Side chains at the interface of a minibinder and a DUF4157 protein

A leucine on a strand, flanked by other greasy side chains, marks the binding site of our target, a DUF4157 domain-containing protein from Cupriavidus. Every structure and outcome here is a computed view of the interface, and none is a laboratory measurement.

Target sequence: MKALRNPRCLLLESRWLVPRHFDGISLGPIVLLRPGVSAGLIAHELVHVRQFWRRPFTHGPRYLLSKAYRQACEVEAYRAQLEAAGRTPSRIANLARYLATKYRLDLDEETAARLLSAVSADDSPP

Starting minibinder, 65 residues: MEFNFMGIEFPSRKEAMEYFKRVLKEALKNAGDDLSKEISKLMKKVAKAKSEEEFLEIIEAYFGS

Structure prediction before any mutation:
Amino acid sequence: MKALRNPRCLLLESRWLVPRHFDGISLGPIVLLRPGVSAGLIAHELVHVRQFWRRPFTHGPRYLLSKAYRQACEVEAYRAQLEAAGRTPSRIANLARYLATKYRLDLDEETAARLLSAVSADDSPP
Amino acid sequence: MEFNFMGIEFPSRKEAMEYFKRVLKEALKNAGDDLSKEISKLMKKVAKAKSEEEFLEIIEAYFGS
Repeated sequence: MKALRNPRCLLLESRWLVPRHFDGISLGPIVLLRPGVSAGLIAHELVHVRQFWRRPFTHGPRYLLSKAYRQACEVEAYRAQLEAAGRTPSRIANLARYLATKYRLDLDEETAARLLSAVSADDSPP
Repeated sequence: MEFNFMGIEFPSRKEAMEYFKRVLKEALKNAGDDLSKEISKLMKKVAKAKSEEEFLEIIEAYFGS
């Protein structure tokens, strides 16, 4: 089992701990990854670790109980994934479909694509 | 037949509980000092759970995602 660690995060690479049908999953500060996952997926999951530490006592309940919070969390993570992987039209469309369908968000694909198309790379000072 | 917990399909609550026990044990083995303290704290809390249902409620409240 391969592990990557820092003071507030643990990445575990394992074929055995990642649930079926997942390539990676974040559980608070712990990230479980299948061997060979892309840098984009890793970037996505690390955003969830940062979200956990922003609200270590309430991130979980907020994510489970608030569609708005969950949507914001996943949009942030997918934007980081696109930044790391490249913002191609086909990748945006694919991830927008995933965002609209996997998270119980009352969000259509067109709106999801617009949310993911927004460029976050201009986080540089105005 | 199937039990969905945090988006993961398990055969039962028992298998879900056992999965998260394995995750926490492996995480504790591999974590640095600061995170090991957090994981140990969570493990002590779930060790006091009186049922599989209570165990999984603690897990869900802590991780959420």

That leucine is target L27, and the binder starts with F20 and F63 resting on it. Target I25, I30 and L32 extend the nonpolar surface, with loops and helices around it. Substitutions are always in the binder, and the starting design is our first running best.

1. Q: Binder A61 grazes target G60 and P61, while binder F63 lies on target L27, G28 and I30. Is A61->L/F63->V predicted to bind more or less avidly than the running best? A: More avidly, and both substitutions are carried forward. The leucine reaches target P61 and L64. The valine gives up target I30, which binder I39 picks up. Added nonpolar contact or relieved crowding could explain the gain.

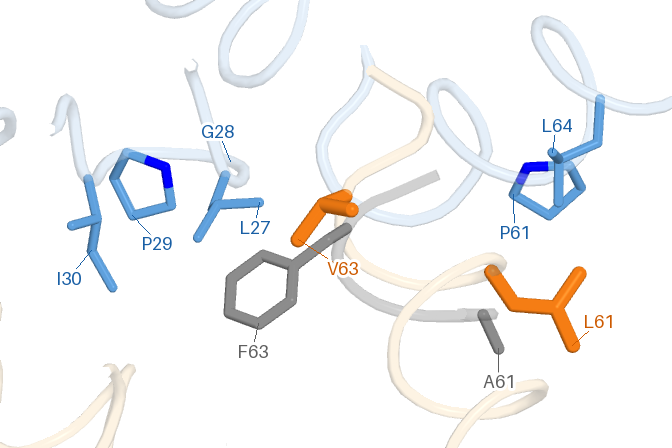
F63->V and A61->L near target L27, I30, P61 and L64, with old side chains gray, new ones orange and target residues blue. Throughout, dashed lines are the polar contacts of just the one model drawn; the text counts only contacts that most of the models share.

2. Q: Binder I8, on a strand, nestles against target P19, F22 and I25, and binder A27 meets target I30. How does I8->W/A27->L change predicted binding? A: It erodes binding severely, and the running best stands. The binder can no longer be placed reliably. Both side chains grow, so one or both may overfill a snug space.

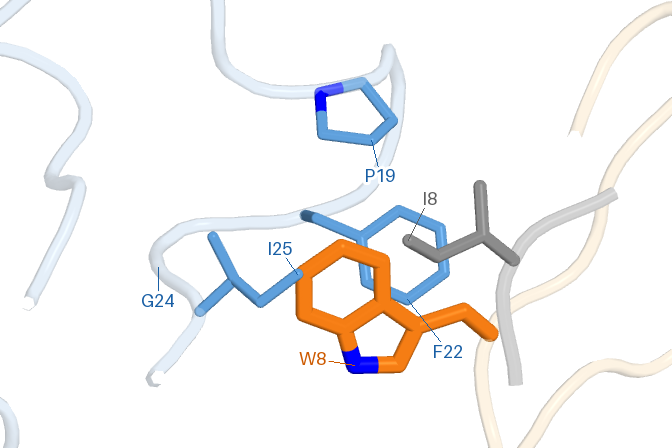
I8->W beside target P19, F22 and I25.

3. Q: Binder Y19 touches target L17 and P19 and hydrogen-bonds to the former's backbone. Binder Y62 covers target P29 and F52, and binder V63 meets target L27 and G28. Does Y19->F/Y62->L/V63->H show enhanced predicted affinity? A: No, greatly diminished. Phenylalanine cannot make that hydrogen bond, the leucine moves to target L27 and G28, and the histidine to target I25. The lost bond or an apparent slip of the binder's third helix may be responsible.

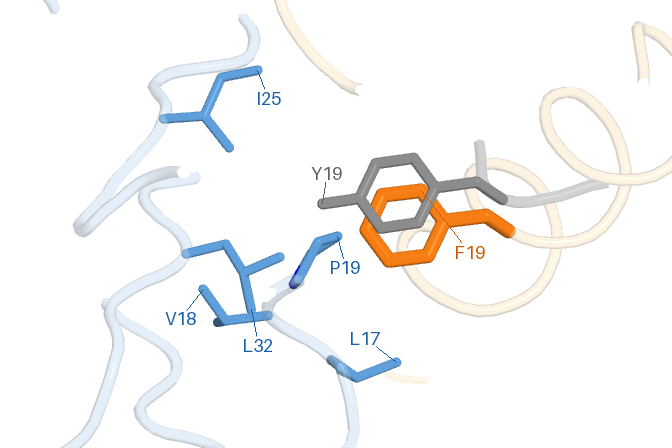
Y19->F beside target L17, P19 and L32.

4. Q: Binder Y19 bonds to the backbone of target L17, and binder L35 sits among target R8, C9, L10 and P29. Is Y19->L/L35->N worth synthesizing for tighter binding? A: No, it is predicted to bind far worse. No dependable arrangement emerges, plausibly because a hydrogen-bonding ring and a nonpolar anchor disappear together.

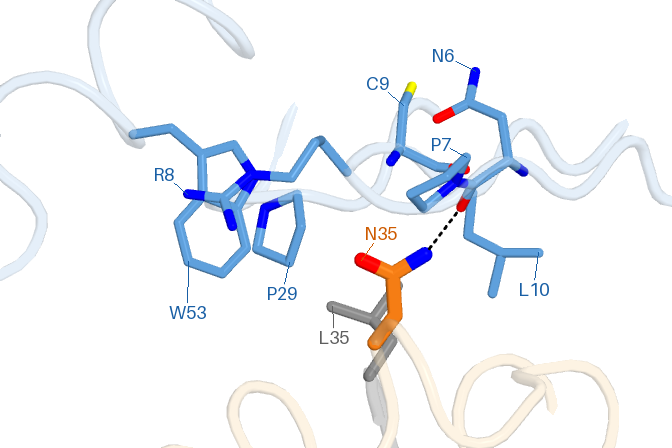
L35->N among target R8, C9, L10 and P29.

5. Q: Binder E60 leans on target L64, and the binder's terminal S65 on target Y63. Should we expect E60->L/S65->N to bind more or less avidly? A: About equally, so neither substitution is kept. The leucine still meets target L64, and the asparagine only brushes target I25 and Y63. Glutamate's carbon stem may already supply what this contact needs.

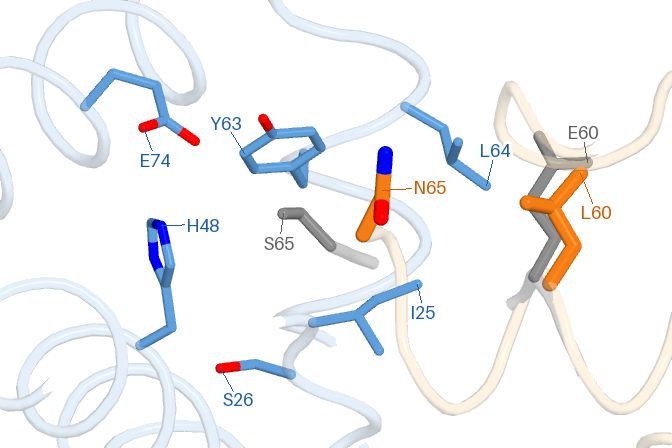
S65->N and E60->L near target I25, Y63 and L64.

6. Q: Binder N30 touches target A3, L10 and L12, with a backbone hydrogen bond to target R5. Binder D34 and S65 meet target P7 and Y63, respectively. What does N30->E/D34->E/S65->N do to predicted binding? A: It leaves binding about as is, and the running best stays. Those contacts persist, and binder E30 adds a salt bridge to target R5. The cost of stripping water from the charges may cancel their attraction.

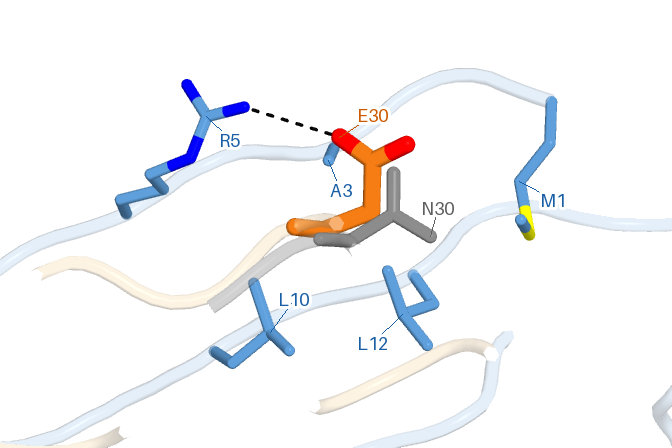
N30->E beside target A3, R5, L10 and L12.

7. Q: Binder V23, in the first helix, touches target L32, and binder L61 meets target P61 and L64. Does V23->F/L61->Y enhance computed affinity? A: No, it falls steeply. The phenylalanine adds target L27 and I30 and the tyrosine keeps the old partners, but binder R22 loses target L17 and binder E38 loses target W53. The extra bulk may wedge other parts of the interface apart.

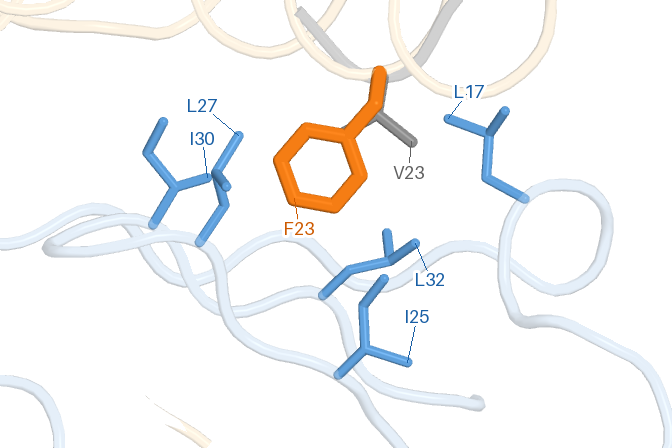
V23->F against target L27, I30 and L32.

8. Q: Binder I8 fits against target P19, F22 and I25, and binder F20 covers target L27. Is I8->A/F20->S worth making for a tighter grip? A: No, predicted binding is far weaker. The complex has no trustworthy geometry. Both side chains shrink, probably leaving the greasy center of the site poorly covered.

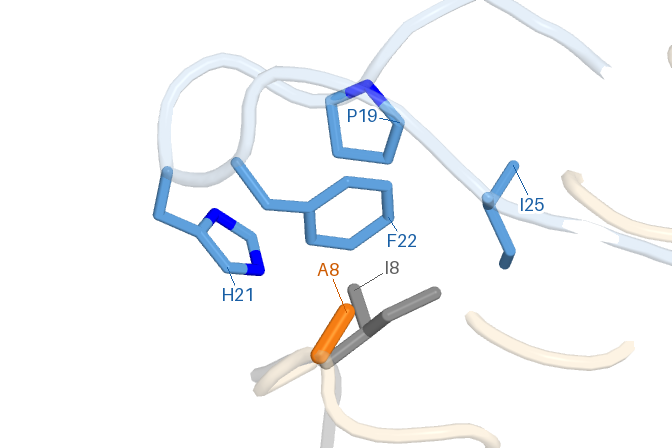
I8->A beside target P19, F22 and I25.

9. Q: Binder E26 lies along target M1 and L17, binder A31 skims target R5 and L10, and binder Y62 covers target P29 and F52. Is E26->Y/A31->Q/Y62->V modelled as more or less avid? A: Much less avid. The new tyrosine spreads over target L12, E13, S14, L17 and L32 and bonds to the backbone of target E13. However, the glutamine and valine scarcely reach the target, and binder N30 loses target L10. The lost packing seems to outweigh the gains.

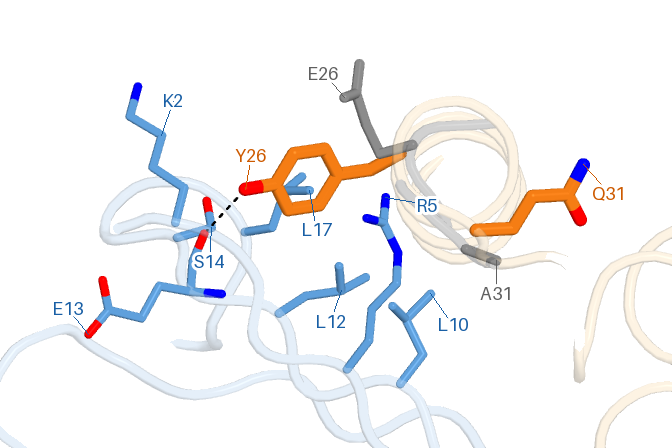
E26->Y and A31->Q near target L10, L12, E13 and L17.

10. Q: Binder G7, in a loop, hardly reaches target F22. Binder N30 meets target A3, R5, L10 and L12, and binder S65 touches target Y63. How does G7->F/N30->M/S65->R alter predicted binding? A: It boosts binding, and all three are carried forward. The phenylalanine engages target Y63, L64, R70, Y103 and R104, the methionine keeps the old partners, and the arginine adds target I25. Elsewhere some contacts lapse, while binder M6 gains target L64 and binder G64 bonds to target G28, backbone to backbone. The ring's new patch is a tempting explanation, but this design cannot apportion credit.

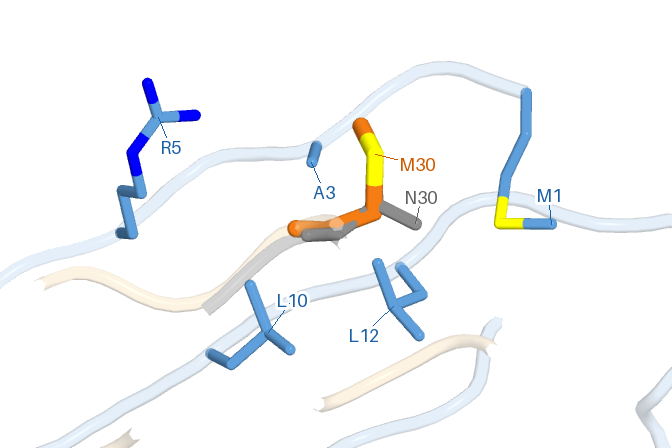
N30->M beside target A3, R5, L10 and L12.

11. Q: Binder I8 contacts target P19, F22 and I25, binder V23 meets target L32, and binder R65 lies on target I25 and Y63. Does I8->V/V23->D/R65->H show enhanced affinity in the prediction? A: No, sharply diminished. With no credible placement, there are no contacts to inspect. Aspartate's charge facing a leucine is the likeliest problem, though the other substitutions may contribute.

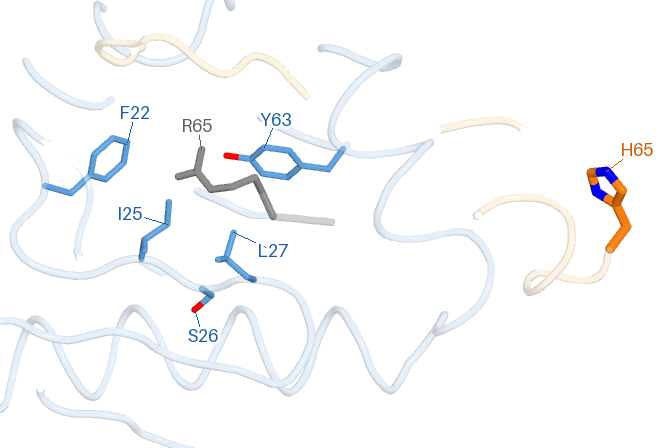
R65->H laid onto the earlier design's pose, near target I25 and Y63.

12. Q: Binder E26 rests on target M1 and L17, and binder R65 on target I25 and Y63. Does E26->V/R65->N merit synthesis for tighter binding? A: No, it is expected to bind far worse. The valine keeps both partners. The asparagine hydrogen-bonds to target H59 but leaves target I25, and binder G64 loses its bond to target G28. The shorter side chain may seat the binder's tail less well.

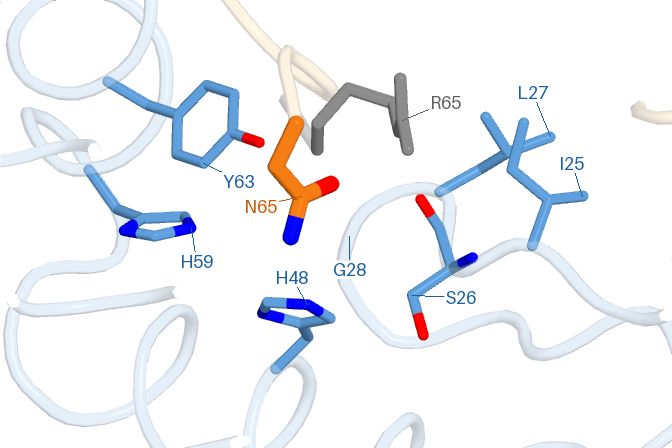
R65->N near target I25, G28, H59 and Y63.

13. Q: Binder F20 presses on target L27, while binder A31, in a loop, just skirts target R5 and L10. Is F20->L/A31->G predicted to bind more or less avidly? A: Far less avidly. The binder's position becomes uncertain. Losing the ring may weaken central packing, and glycine may loosen the turn between helices.

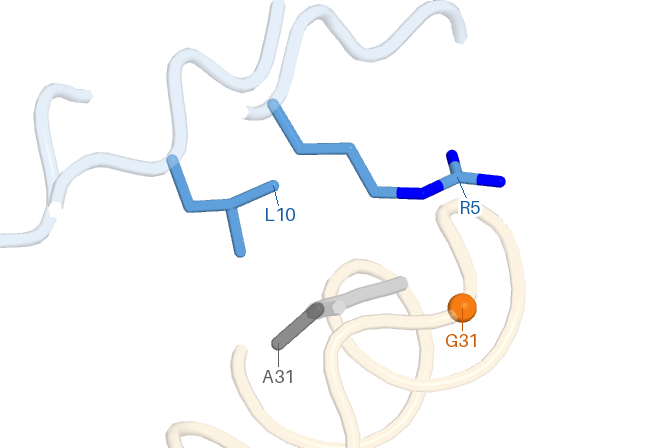
A31->G laid onto the earlier design's pose, near target R5 and L10.

14. Q: Binder Y19 touches target L17 and P19 and bonds to the former's backbone, while binder E38 has no lasting partner on the target. How does Y19->W/E38->Y affect computed binding? A: It strengthens binding, and both join the running best. The tryptophan keeps the hydrogen bond and lies on target P19, L27 and L32. The tyrosine covers target P29 and F52, and binder I39 regains target I30, though a few other contacts fade. Either ring, or both, may help by burying more nonpolar surface.

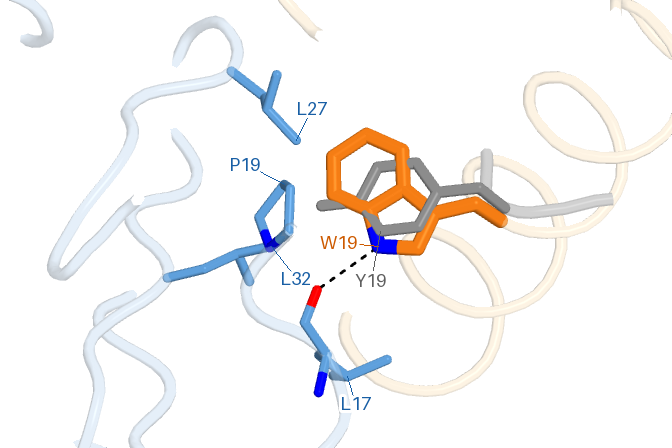
Y19->W among target L17, P19, L27 and L32.

15. Q: Binder F7 sits among target Y63, L64, R70 and R104, and binder E60 touches target L64. Does F7->R/E60->K raise predicted affinity? A: No, it lowers it greatly. The arginine touches only target Y103, while the lysine stays on target L64. Binder M6 loses target L64, and binder R65 loses target H59 and Y63. Positive charge probably suits a patch bordered by arginines poorly.

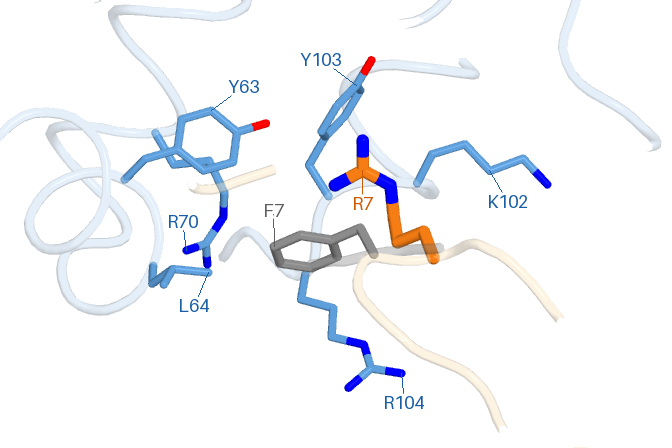
F7->R near target Y63, R70, Y103 and R104.

16. Q: Binder I8 meets target P19, F22 and I25, and binder W19 spans target P19, L27 and L32 while bonding to target L17. Is I8->T/W19->L worth synthesizing to tighten binding? A: No, its predicted binding is far poorer. No convincing complex forms. Threonine brings polarity to a greasy patch, and leucine lacks both ring and side-chain hydrogen-bond donor, so either could be responsible.

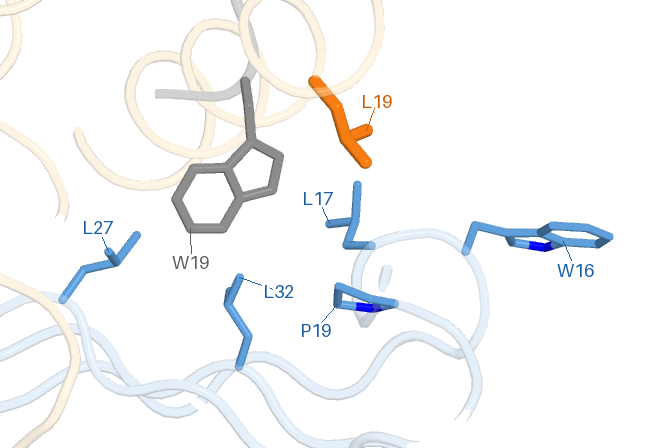
W19->L among target L17, P19, L27 and L32.

17. Q: Binder V63 touches target L27. Binder R65 lies on target I25 and Y63 and now makes a backbone hydrogen bond to target H59. Do we expect V63->F/R65->N to bind more or less avidly? A: Less avidly, by the prediction. The restored phenylalanine adds target G28, but the asparagine only grazes target S26, H48, H59 and Y63. A looser tail is a plausible cause.

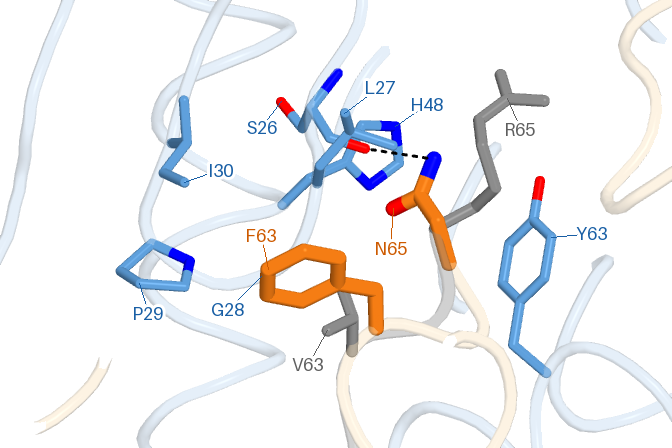
R65->N and V63->F near target S26, L27, G28 and Y63.

18. Q: Binder E26 still meets target M1 and L17, and binder R65 target I25, H59 and Y63. With binder W19 and Y38 now present, how does E26->V/R65->N change modelled binding? A: It erodes binding, though less drastically than in design 12. The valine adds target L12, while the asparagine makes only glancing contacts. The parallel with design 17 suggests that arginine matters, although it is never replaced alone.

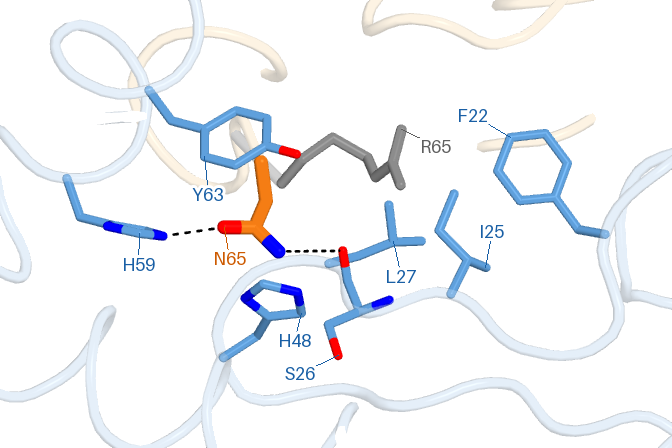
R65->N near target I25, H48, H59 and Y63.

19. Q: Binder F20 covers target L27, binder M30 meets target A3, L10 and L12, and binder R65 holds target I25, H59 and Y63. Does F20->Y/M30->E/R65->N show enhanced predicted affinity? A: No, much diminished. The tyrosine stays on target L27, the glutamate forms a salt bridge with target R5, and the asparagine hydrogen-bonds to target H48 and H59 but leaves target I25. These contacts alone do not explain so large a drop. Burying polar groups may cost more than the new bonds repay.

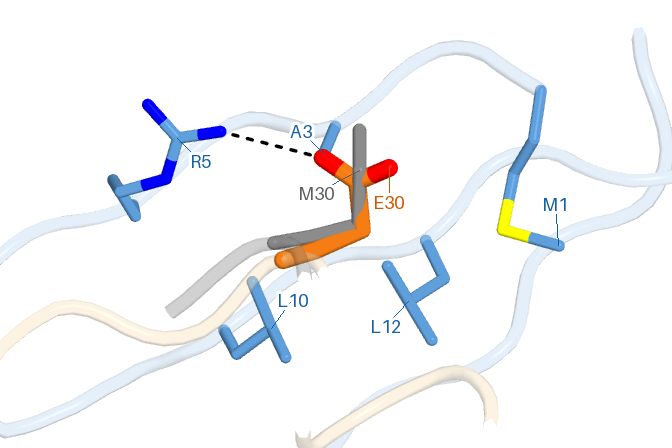
M30->E beside target A3, R5, L10 and L12.

The best overall is design 14, predicted to bind far better than the start, with a confidently modelled interface. It carries G7->F/Y19->W/N30->M/E38->Y/A61->L/F63->V/S65->R.

Final sequence: MEFNFMFIEFPSRKEAMEWFKRVLKEALKMAGDDLSKYISKLMKKVAKAKSEEEFLEIIELYVGR

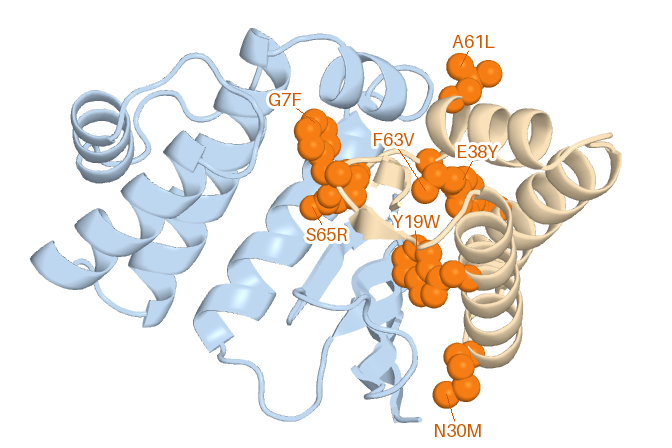
The whole final complex, with the target pale blue, the binder pale orange and side chains that differ from the start as orange spheres.

What, then, does this target want? The predictions favor a closely fitted nonpolar center: binder I8 against target P19, F22 and I25, binder F20 on target L27, and compact binder V23, A27 and V63 on the target's strands. At binder position 19 they favor a ring that also donates a hydrogen bond to the backbone of target L17, as tryptophan does.

Around that center, they favor aromatic binder F7 by target Y63 and L64, aromatic binder Y38 on target P29 and F52, nonpolar binder M30 and L35 by target L10, and long binder R65 across target I25 and Y63. Because substitutions come in groups, each individual preference is an inference.

The predictions disfavor designs that shrink the central anchors, enlarge binder positions 23 or 27, or put charge at binder positions 7 or 23. An added salt bridge or hydrogen bond is no assurance of better predicted binding, especially when nonpolar packing is lost along the way.